Interviewer: How does a small protein hold on to a surface where long, positively charged side chains sit among aromatic and aliphatic ones? That is the problem posed by this site on the regulatory protein RecX from Zymomonas.

The target sequence: MTETQAVPQNLKNKQPKPLDEILLQQLALYYVGRYATSSKKLSDYLKRKINQSGWIGKKAPNIEAIILHCTNLGYINDPLFAEMKLSALMRRGYGMRRIKASLKIAGIDEKIIASLTEKNELSDSDHFLETAISYAQKRRLGPFYLKDDRDDIKVKRRHFAAMIRAGHSEDVIAKVFKIDIHEAEF

The starting design, a 69-residue minibinder: MSDFEEFVKRTNDIEKFFKEVARKEFGIDFFEFFESLDLGLDMEQLLDLYLNDPEEFRRLAREFKEDSE

The predicted pose of the binder on its target:
């Protein structure tokens, strides 16, 4: 049994201080200097901080101006962020449907998503099959599941669902599991 | 100490705590785990998750560990 680490008492004491224009910009620059991010993720972060702490600036907070400033400085580059995130998700074994969903959540423009995924699909089709095989091997799904109940329909359905949740297409899953999807009952 | 300096100190203290949790409880790298989350959390929200729903935190960390192996 892994025990939960005790949280230091000083971290339990939240005393948020209201934000002004200076502090909001300082928080933004700190965030982009520490975390790879997208325009939407930074915007959402700043909105949450204002909501958590309150606003005492003389003018309404101008998150768009802060985003533009960070972009002009090169701290935000949504196309580059999308490329790096796609690569990281593929290394973890995820399929293109889940990758597209993750990029949408990060607020990446639909044209960027379409361009990036089309490029990868055309030049890396064998890579998607290899990624799905690697995922199935790692999670011991389908042909890589070596237990006595592997022919149980409930087990097969669970394995197929796991591959779908990882974002792999039915056609790719059928190739990895060596089944005819049109004849199978799932 | 300025308000920004207090924010940075608190954020670093939370990160230090989670670096220990990630390494000791799960054998994972905290930065990689945090970057993998699609929830858009900041350090305060991650701390709130750990305090209020530690089983969900553990589920996310274990899922990350399985996906990274």
């Amino acid at each position: 049994m892994t025990e939960t680490q005790a949280v230091p008492q000083n971290l339990k004491n939240k005393q948020p201080k209201p934000l002004d224009e200076i502090l909001l910009q300082q928080l933004a620059l700190y965030y982009v200097g520490r975390y790879a991010t997208s325009s939407k993720k930074l915007s959402d972060y700043l909105k949450r901080k204002i909501n958590q702490s309150g606003w005492i600036g003389k003018k309404a907070p101008n998150i768009e101006a802060i985003i533009l400033h960070c972009t002009n400085l090169g701290y935000i580059n949504d196309p580059l962020f999308a490329e790096m995130k796609l690569s990281a998700l593929m290394r973890r074994g995820y399929g293109m449907r889940r990758i597209k969903a993750s990029l949408k959540i990060a607020g990446i423009d639909e044209k960027i998503i379409a361009s990036l995924t089309e490029k990868n699909e055309l030049s890396d089709s064998d890579h998607f099959l290899e990624t799905a095989i690697s995922y199935a091997q790692k999670r011991r799904l389908g042909p890589f599941y070596l237990k006595d109940d592997r022919d149980d329909i409930k087990v097969k359905r669970r394995h197929f669902a796991a591959m779908i949740r990882a974002g792999h297409s039915e056609d790719v899953i059928a190739k990895v599991f060596k089944i005819d999807i049109h004849e199978a009952e799932f | 100490m300025s308000d920004f300096e207090e924010f940075v100190k608190r954020t670093n203290d939370i990160e230090k705590f989670f670096k220990e949790v990630a390494r000791k409880e799960f054998g994972i790298d905290f930065f990689e785990f945090f970057e993998s989350l699609d929830l858009g959390l900041d350090m305060e929200q991650l701390l709130d998750l750990y305090l209020n729903d530690p089983e969900e935190f553990r589920r996310l960390a274990r899922e990350f560990k399985e996906d990274s192996e």

Designer: It has to cover the nonpolar patches while giving nearby charges a partner or access to water. The binder's first helix lays Phe4 and Phe7 against target Leu27 and Tyr30, and Phe17 along the target's N-terminal stretch, while acidic side chains meet target lysines and arginines. Every structure and binding effect here is a model's best estimate, not a measurement.

Interviewer: What is the predicted effect of the binder mutations p.Glu15Leu, p.Glu35Asp and p.Glu69Arg?

Designer: Negative. In the first helix, Glu15 forms a salt bridge with target Arg34 and a hydrogen bond with target Tyr35; leucine can make neither. Binder position 35 stays peripheral. Arg69 gains a hydrogen bond to the backbone of target Lys138 but sits near the like charge of target Arg140. Either the lost pairing or that repulsion could be responsible, and the starting design remains the running best.

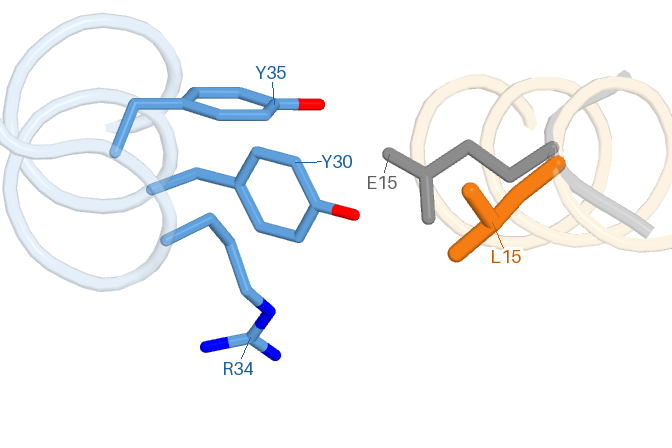
The p.Glu15Leu site beside target Tyr30, Arg34 and Tyr35, with the old side chain gray, the new one orange and target residues blue. The close-ups each come from a single predicted structure, whose polar contacts are dashed; some don't hold up in repeat predictions, and the text doesn't count them.

Interviewer: If p.Asp3Ser, p.Asp42Lys and p.Leu47Ile were the only differences from the running best, would predicted binding stay the same?

Designer: No, it would fall sharply. The variant has no reliable pose, so only the old contacts can guide us. Asp3 pairs with target Lys17, Leu47 rests on target Leu11, and Asp42, in a loop, bridges to target Arg48 and Lys49. Putting lysine beside those positive charges is my main suspect, though it isn't tested alone.

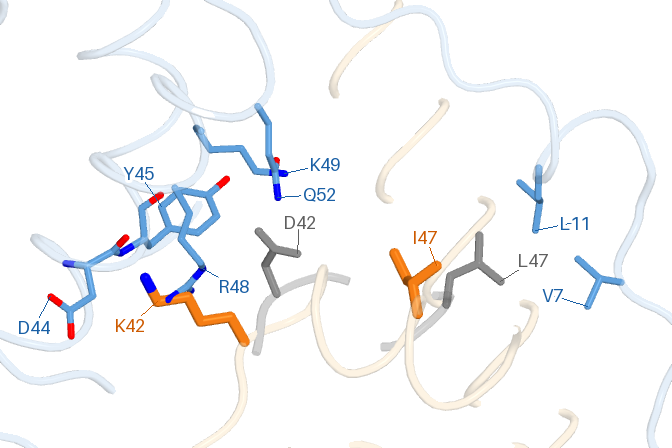
The p.Asp42Lys and p.Leu47Ile sites, laid onto the earlier pose, with target Leu11, Tyr45, Arg48 and Lys49.

Interviewer: Quick question: do p.Asp13Ser, p.Lys24Tyr and p.Glu44Leu improve predicted binding?

Designer: No, it gets far worse, and again the binder can't be placed with confidence. The original residues only graze the target: Asp13 at Asn10 and Leu11, Lys24 at Gln5, and Glu44 at Lys14 and Lys49. Such faint contacts don't explain so large a drop.

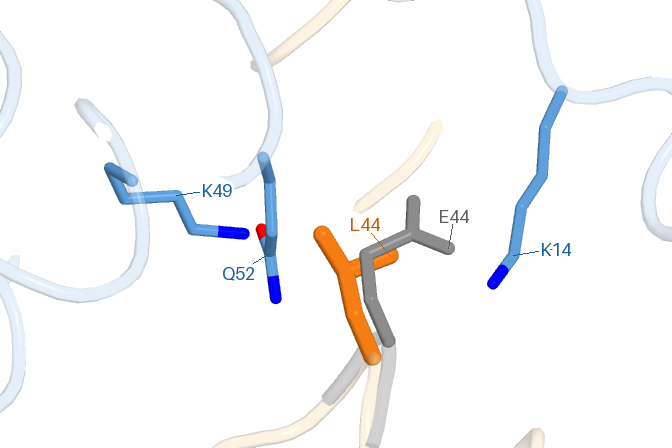
The p.Glu44Leu site, laid onto the earlier pose, with target Lys14, Lys49 and Gln52.

Interviewer: Does p.Asp67Glu make this a better binder in the model?

Designer: No, it's about the same. Asp67, in the fourth helix, has a salt bridge to target Arg139, a backbone hydrogen bond to target Lys138, and both packing and a hydrogen bond with target Tyr94. The longer glutamate keeps Tyr94, gives up the others and pairs with target Arg92. That looks like an even trade, and it isn't carried forward.

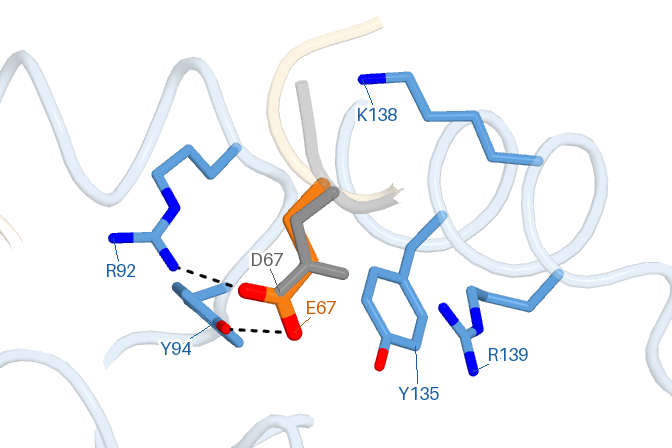
The p.Asp67Glu site with target Arg92, Tyr94, Lys138 and Arg139.

Interviewer: What's the expected effect of p.Asp38Asn, p.Glu66Pro and p.Glu69Asp?

Designer: Neutral. Asn38, in the loop after the second helix, still touches target Ile105 but loses the hydrogen bond to target Ser102. Pro66 gives up the salt bridge to target Arg139, and Asp69 makes no lasting contact. Meanwhile binder Asn12 gains a hydrogen bond to target Arg34. Either the lost bonds matter little or the gain offsets them. The running best stands.

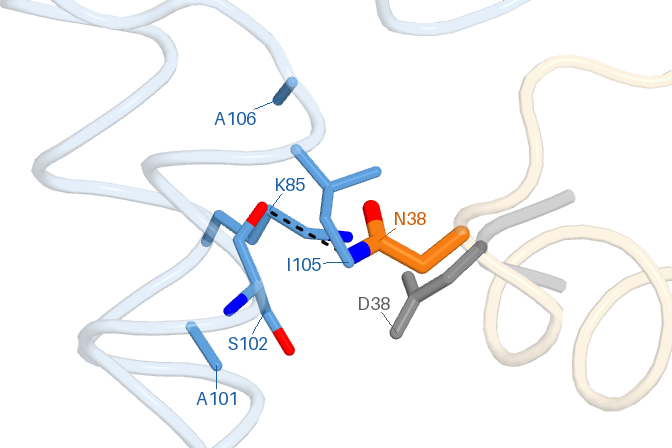
The p.Asp38Asn site with target Lys85, Ser102 and Ile105.

Interviewer: With only p.Thr11Ser, p.Glu44Met and p.Ser68Thr changed, would binding hold steady?

Designer: No, the model expects a large decrease. Thr11 sits against target Tyr30, and serine, lacking the methyl group, hardly reaches it. Met44 only skims target Lys49, Thr68 loses a faint contact with target Arg92, and binder Glu15 loses its hydrogen bond to target Tyr35. Thinner packing may contribute. So may losing negative charge near target lysines, since both variants replacing Glu44 fare badly.

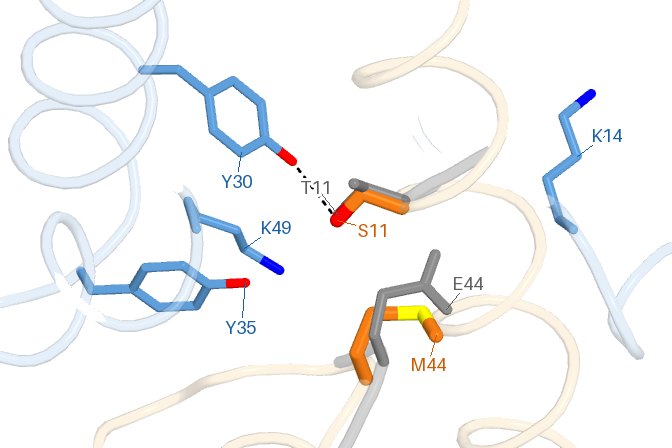
The p.Glu44Met and p.Thr11Ser sites with target Lys14, Tyr30, Tyr35 and Lys49.

Interviewer: Briefly, does p.Asp38Tyr raise predicted binding?

Designer: No, it stays about level, so the mutation isn't kept. Like asparagine, tyrosine retains the contact with target Ile105 and drops the hydrogen bond to target Ser102. Here the mutation stands alone, which suggests that this bond is dispensable and that a ring adds little.

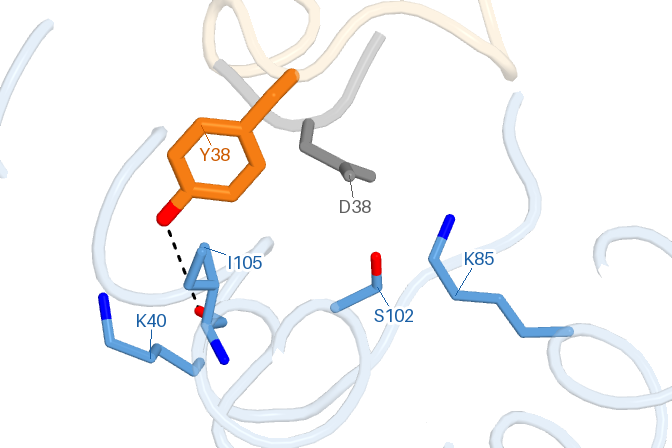
The p.Asp38Tyr site with target Lys85, Ser102 and Ile105.

Interviewer: Do p.Tyr50Val, p.Glu66Ser and p.Asp67Ser make a better binder?

Designer: No, a far worse one by prediction. Tyr50, in the third helix, covers target Val7 and hydrogen-bonds to the backbone of target Gln5. Valine loses the bond and scarcely reaches Val7. The serines give up the salt bridges to target Arg139, and Ser67 also loses target Tyr94 and Lys138. Binder Asp42 parts from target Arg48 too. Since Pro66 is tolerated, I suspect positions 50 and 67 more.

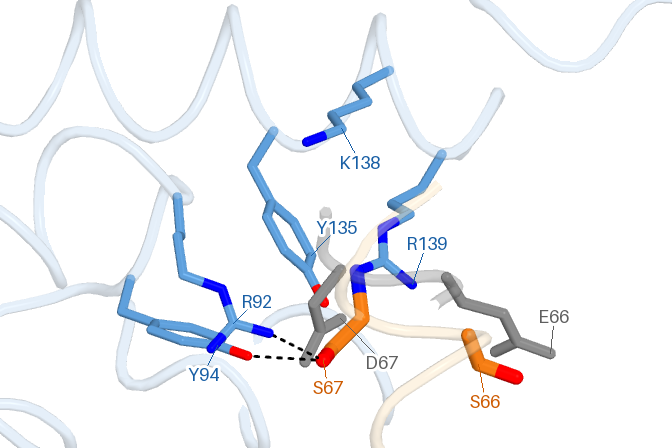
The p.Asp67Ser and p.Glu66Ser sites with target Arg92, Tyr94, Lys138 and Arg139.

Interviewer: A verdict on the modelled effect of p.Glu25Tyr, p.Met43Asn and p.Glu69Gln?

Designer: Negative. Tyr25 spreads over target Glu3, Thr4 and Gln5, but lacks the hydrogen bond that Glu25 makes to the Gln5 backbone. Met43 lies against target Tyr35, which the shorter, polar asparagine only brushes. Gln69 stays marginal. Binder Phe26 and Tyr50 gain contacts with target Thr4, apparently too little to offset the losses.

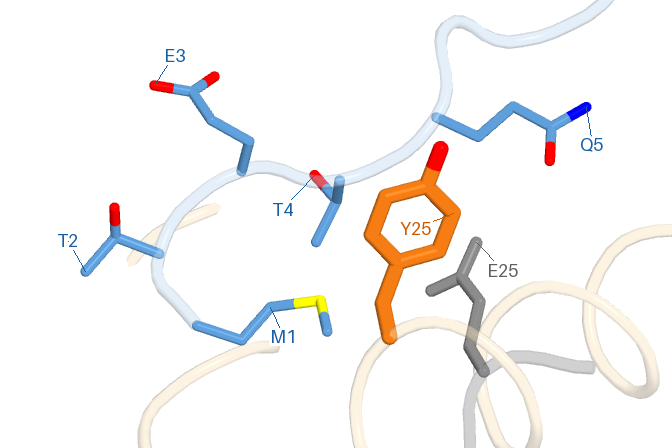
The p.Glu25Tyr site with target Glu3, Thr4 and Gln5.

Interviewer: If p.Leu51Ile, p.Glu66Leu and p.Glu69Gln were the only differences, would predicted binding be unchanged?

Designer: No, it would increase, and this variant becomes the running best. Ile51, in the third helix, keeps leucine's contact with target Val7 and drops the one with target Lys12. Leu66 trades a salt bridge for packing against target Arg139, whose long carbon chain can accommodate a nonpolar neighbor. Gln69 still just grazes target Lys138. A closer nonpolar fit is plausible, but no single mutation can take the credit.

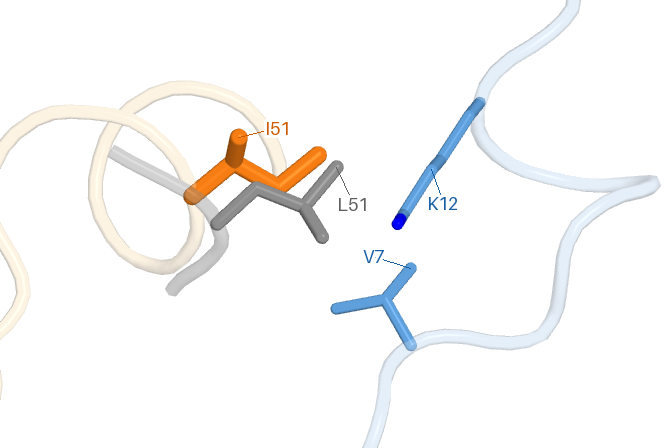
The p.Leu51Ile site with target Val7 and Lys12.

Interviewer: Quickly, does p.Gln45Glu help it bind?

Designer: Yes, predicted binding goes up, giving a new running best. Gln45, in the third helix, packs against target Arg48 and hydrogen-bonds to it. Glutamate has nearly the same shape but carries a charge, and it forms a salt bridge with Arg48 plus a hydrogen bond to target Gln52. Nearby, binder Asp38 and Asp42 gain contacts with target Lys41, Tyr31 and Tyr45, while the first helix sheds some around target Tyr30 and Arg34. This mutation is isolated, and matching the positive patch is the likely reason it helps.

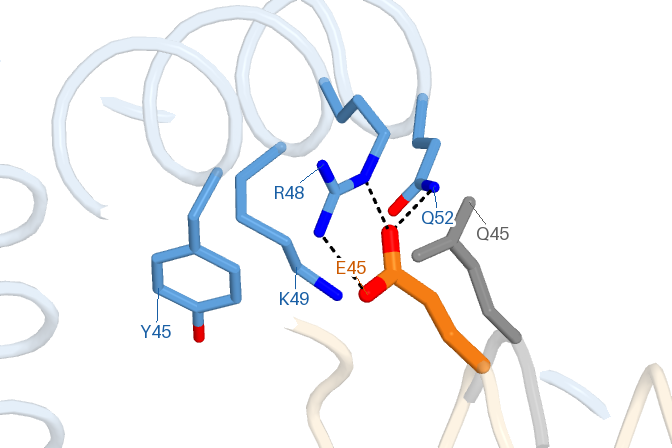
The p.Gln45Glu site with target Tyr45, Arg48, Lys49 and Gln52.

Interviewer: Is it a better binder with p.Asp13Glu, p.Phe18Leu and p.Leu37Ser?

Designer: No, it's predicted to be far worse. Glu13 gains a hydrogen bond to target Asn10, while positions 18 and 37 have no lasting target contact before or after. Yet binder Asp38 and Leu41 lose backbone hydrogen bonds to target Lys41 and Tyr31. Shrinking those nonpolar side chains may disturb the binder's own packing, though that is an inference.

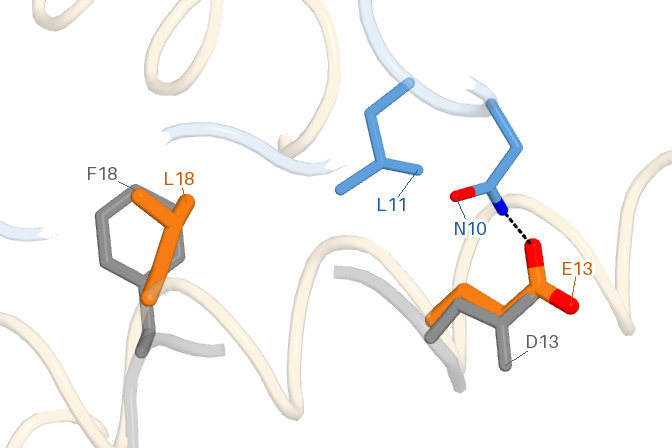
The p.Asp13Glu and p.Phe18Leu sites with target Asn10 and Leu11.

Interviewer: How do p.Glu25Asn, p.Glu45Met and p.Tyr50Ile affect computed binding?

Designer: Negatively, and by a lot. Asn25 loses the hydrogen bond to the backbone of target Gln5. Ile50 loses its bond to that backbone too, along with packing on target Thr4 and Val7. Uncharged Met45 gives up target Arg48 and Gln52. The pose shifts and backbone bonds from the binder's loop disappear, so the blame can't be divided.

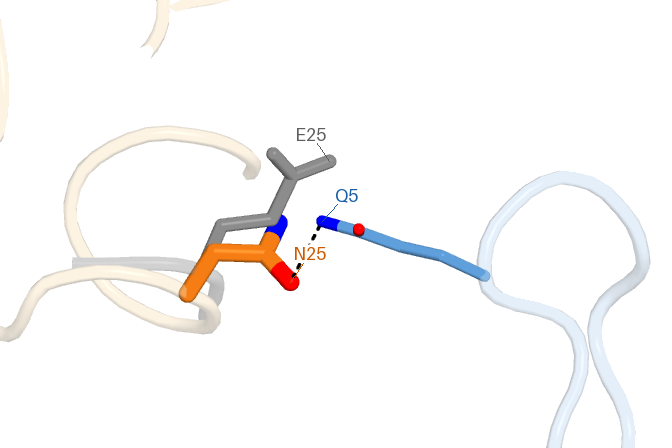
The p.Glu25Asn site with target Gln5, the old binder laid onto the new pose.

Interviewer: Would binding stay the same with just p.Asp3Ala, p.Asp13Glu and p.Phe34His?

Designer: Yes, roughly, according to the model, so the running best stays. Ala3 still touches target Lys17, without the salt bridge. Glu13 again bonds to target Asn10, and His34 keeps a ring against target Tyr35, as phenylalanine does. Binder Glu15 loses its bond to Tyr35, and binder Leu41 and Asp42 let go of target Tyr31, at no clear net cost. Since Glu13 is tolerated here, the earlier drop more likely comes from positions 18 and 37.

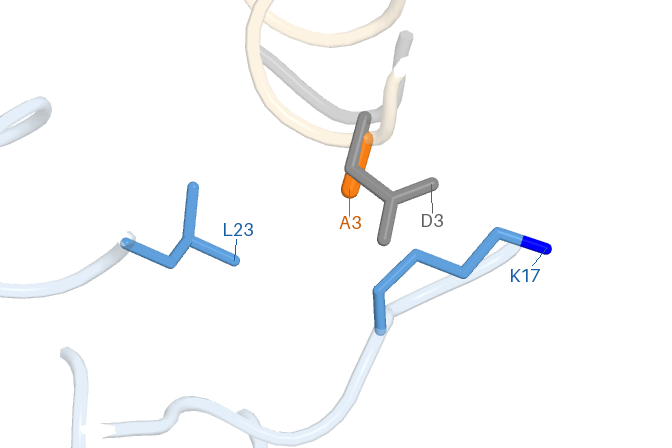
The p.Asp3Ala site with target Lys17 and Leu23.

Interviewer: A short one: does p.Leu49Phe strengthen predicted binding?

Designer: No, it stays about the same. Neither side chain at this third-helix position makes a lasting target contact, so the larger ring apparently has nothing to offer the interface. It isn't kept.

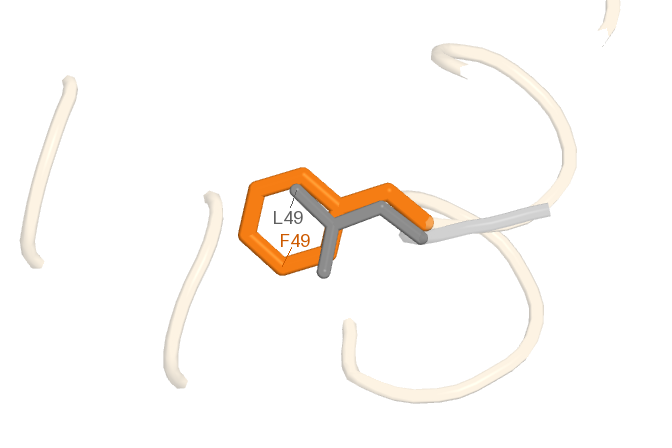
The p.Leu49Phe site, with no target residue close enough to be drawn.

Interviewer: Which design comes out best overall?

Designer: The one carrying p.Gln45Glu, p.Leu51Ile, p.Glu66Leu and p.Glu69Gln. It is predicted to bind far better than the start, with a confidently modelled interface.

Its sequence: MSDFEEFVKRTNDIEKFFKEVARKEFGIDFFEFFESLDLGLDMEELLDLYINDPEEFRRLAREFKLDSQ

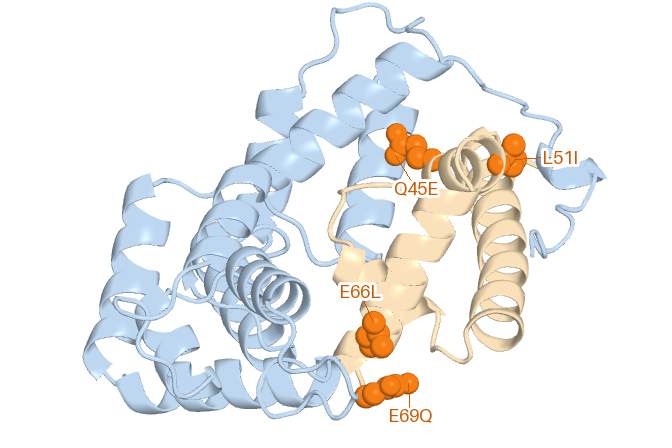
The whole final complex, with the target pale blue, the binder pale orange and the side chains that differ from the start as orange spheres.

Interviewer: So what does this target want from a binder?

Designer: The predictions favor nonpolar cover with well-placed acids. Binder Phe4, Phe7 and Thr11 cover target Tyr30 and its neighbors. Phe17, Leu47, Tyr50 and Ile51 hold the target's N-terminal stretch, with Glu25 and Tyr50 bonding to its backbone. The clearest single gain is glutamate at binder position 45, facing target Arg48. Acids also appear suited to binder position 42 near target Lys49, position 15 near target Arg34 and position 67 near target Tyr94, while position 66 accepts leucine.

They disfavor variants that put positive charge beside the target's basic patches, shorten Tyr50, replace Glu25 or Glu44, or shrink the binder's Phe18 and Leu37. Those warnings come from combined mutations, so each is less certain than the case for Glu45.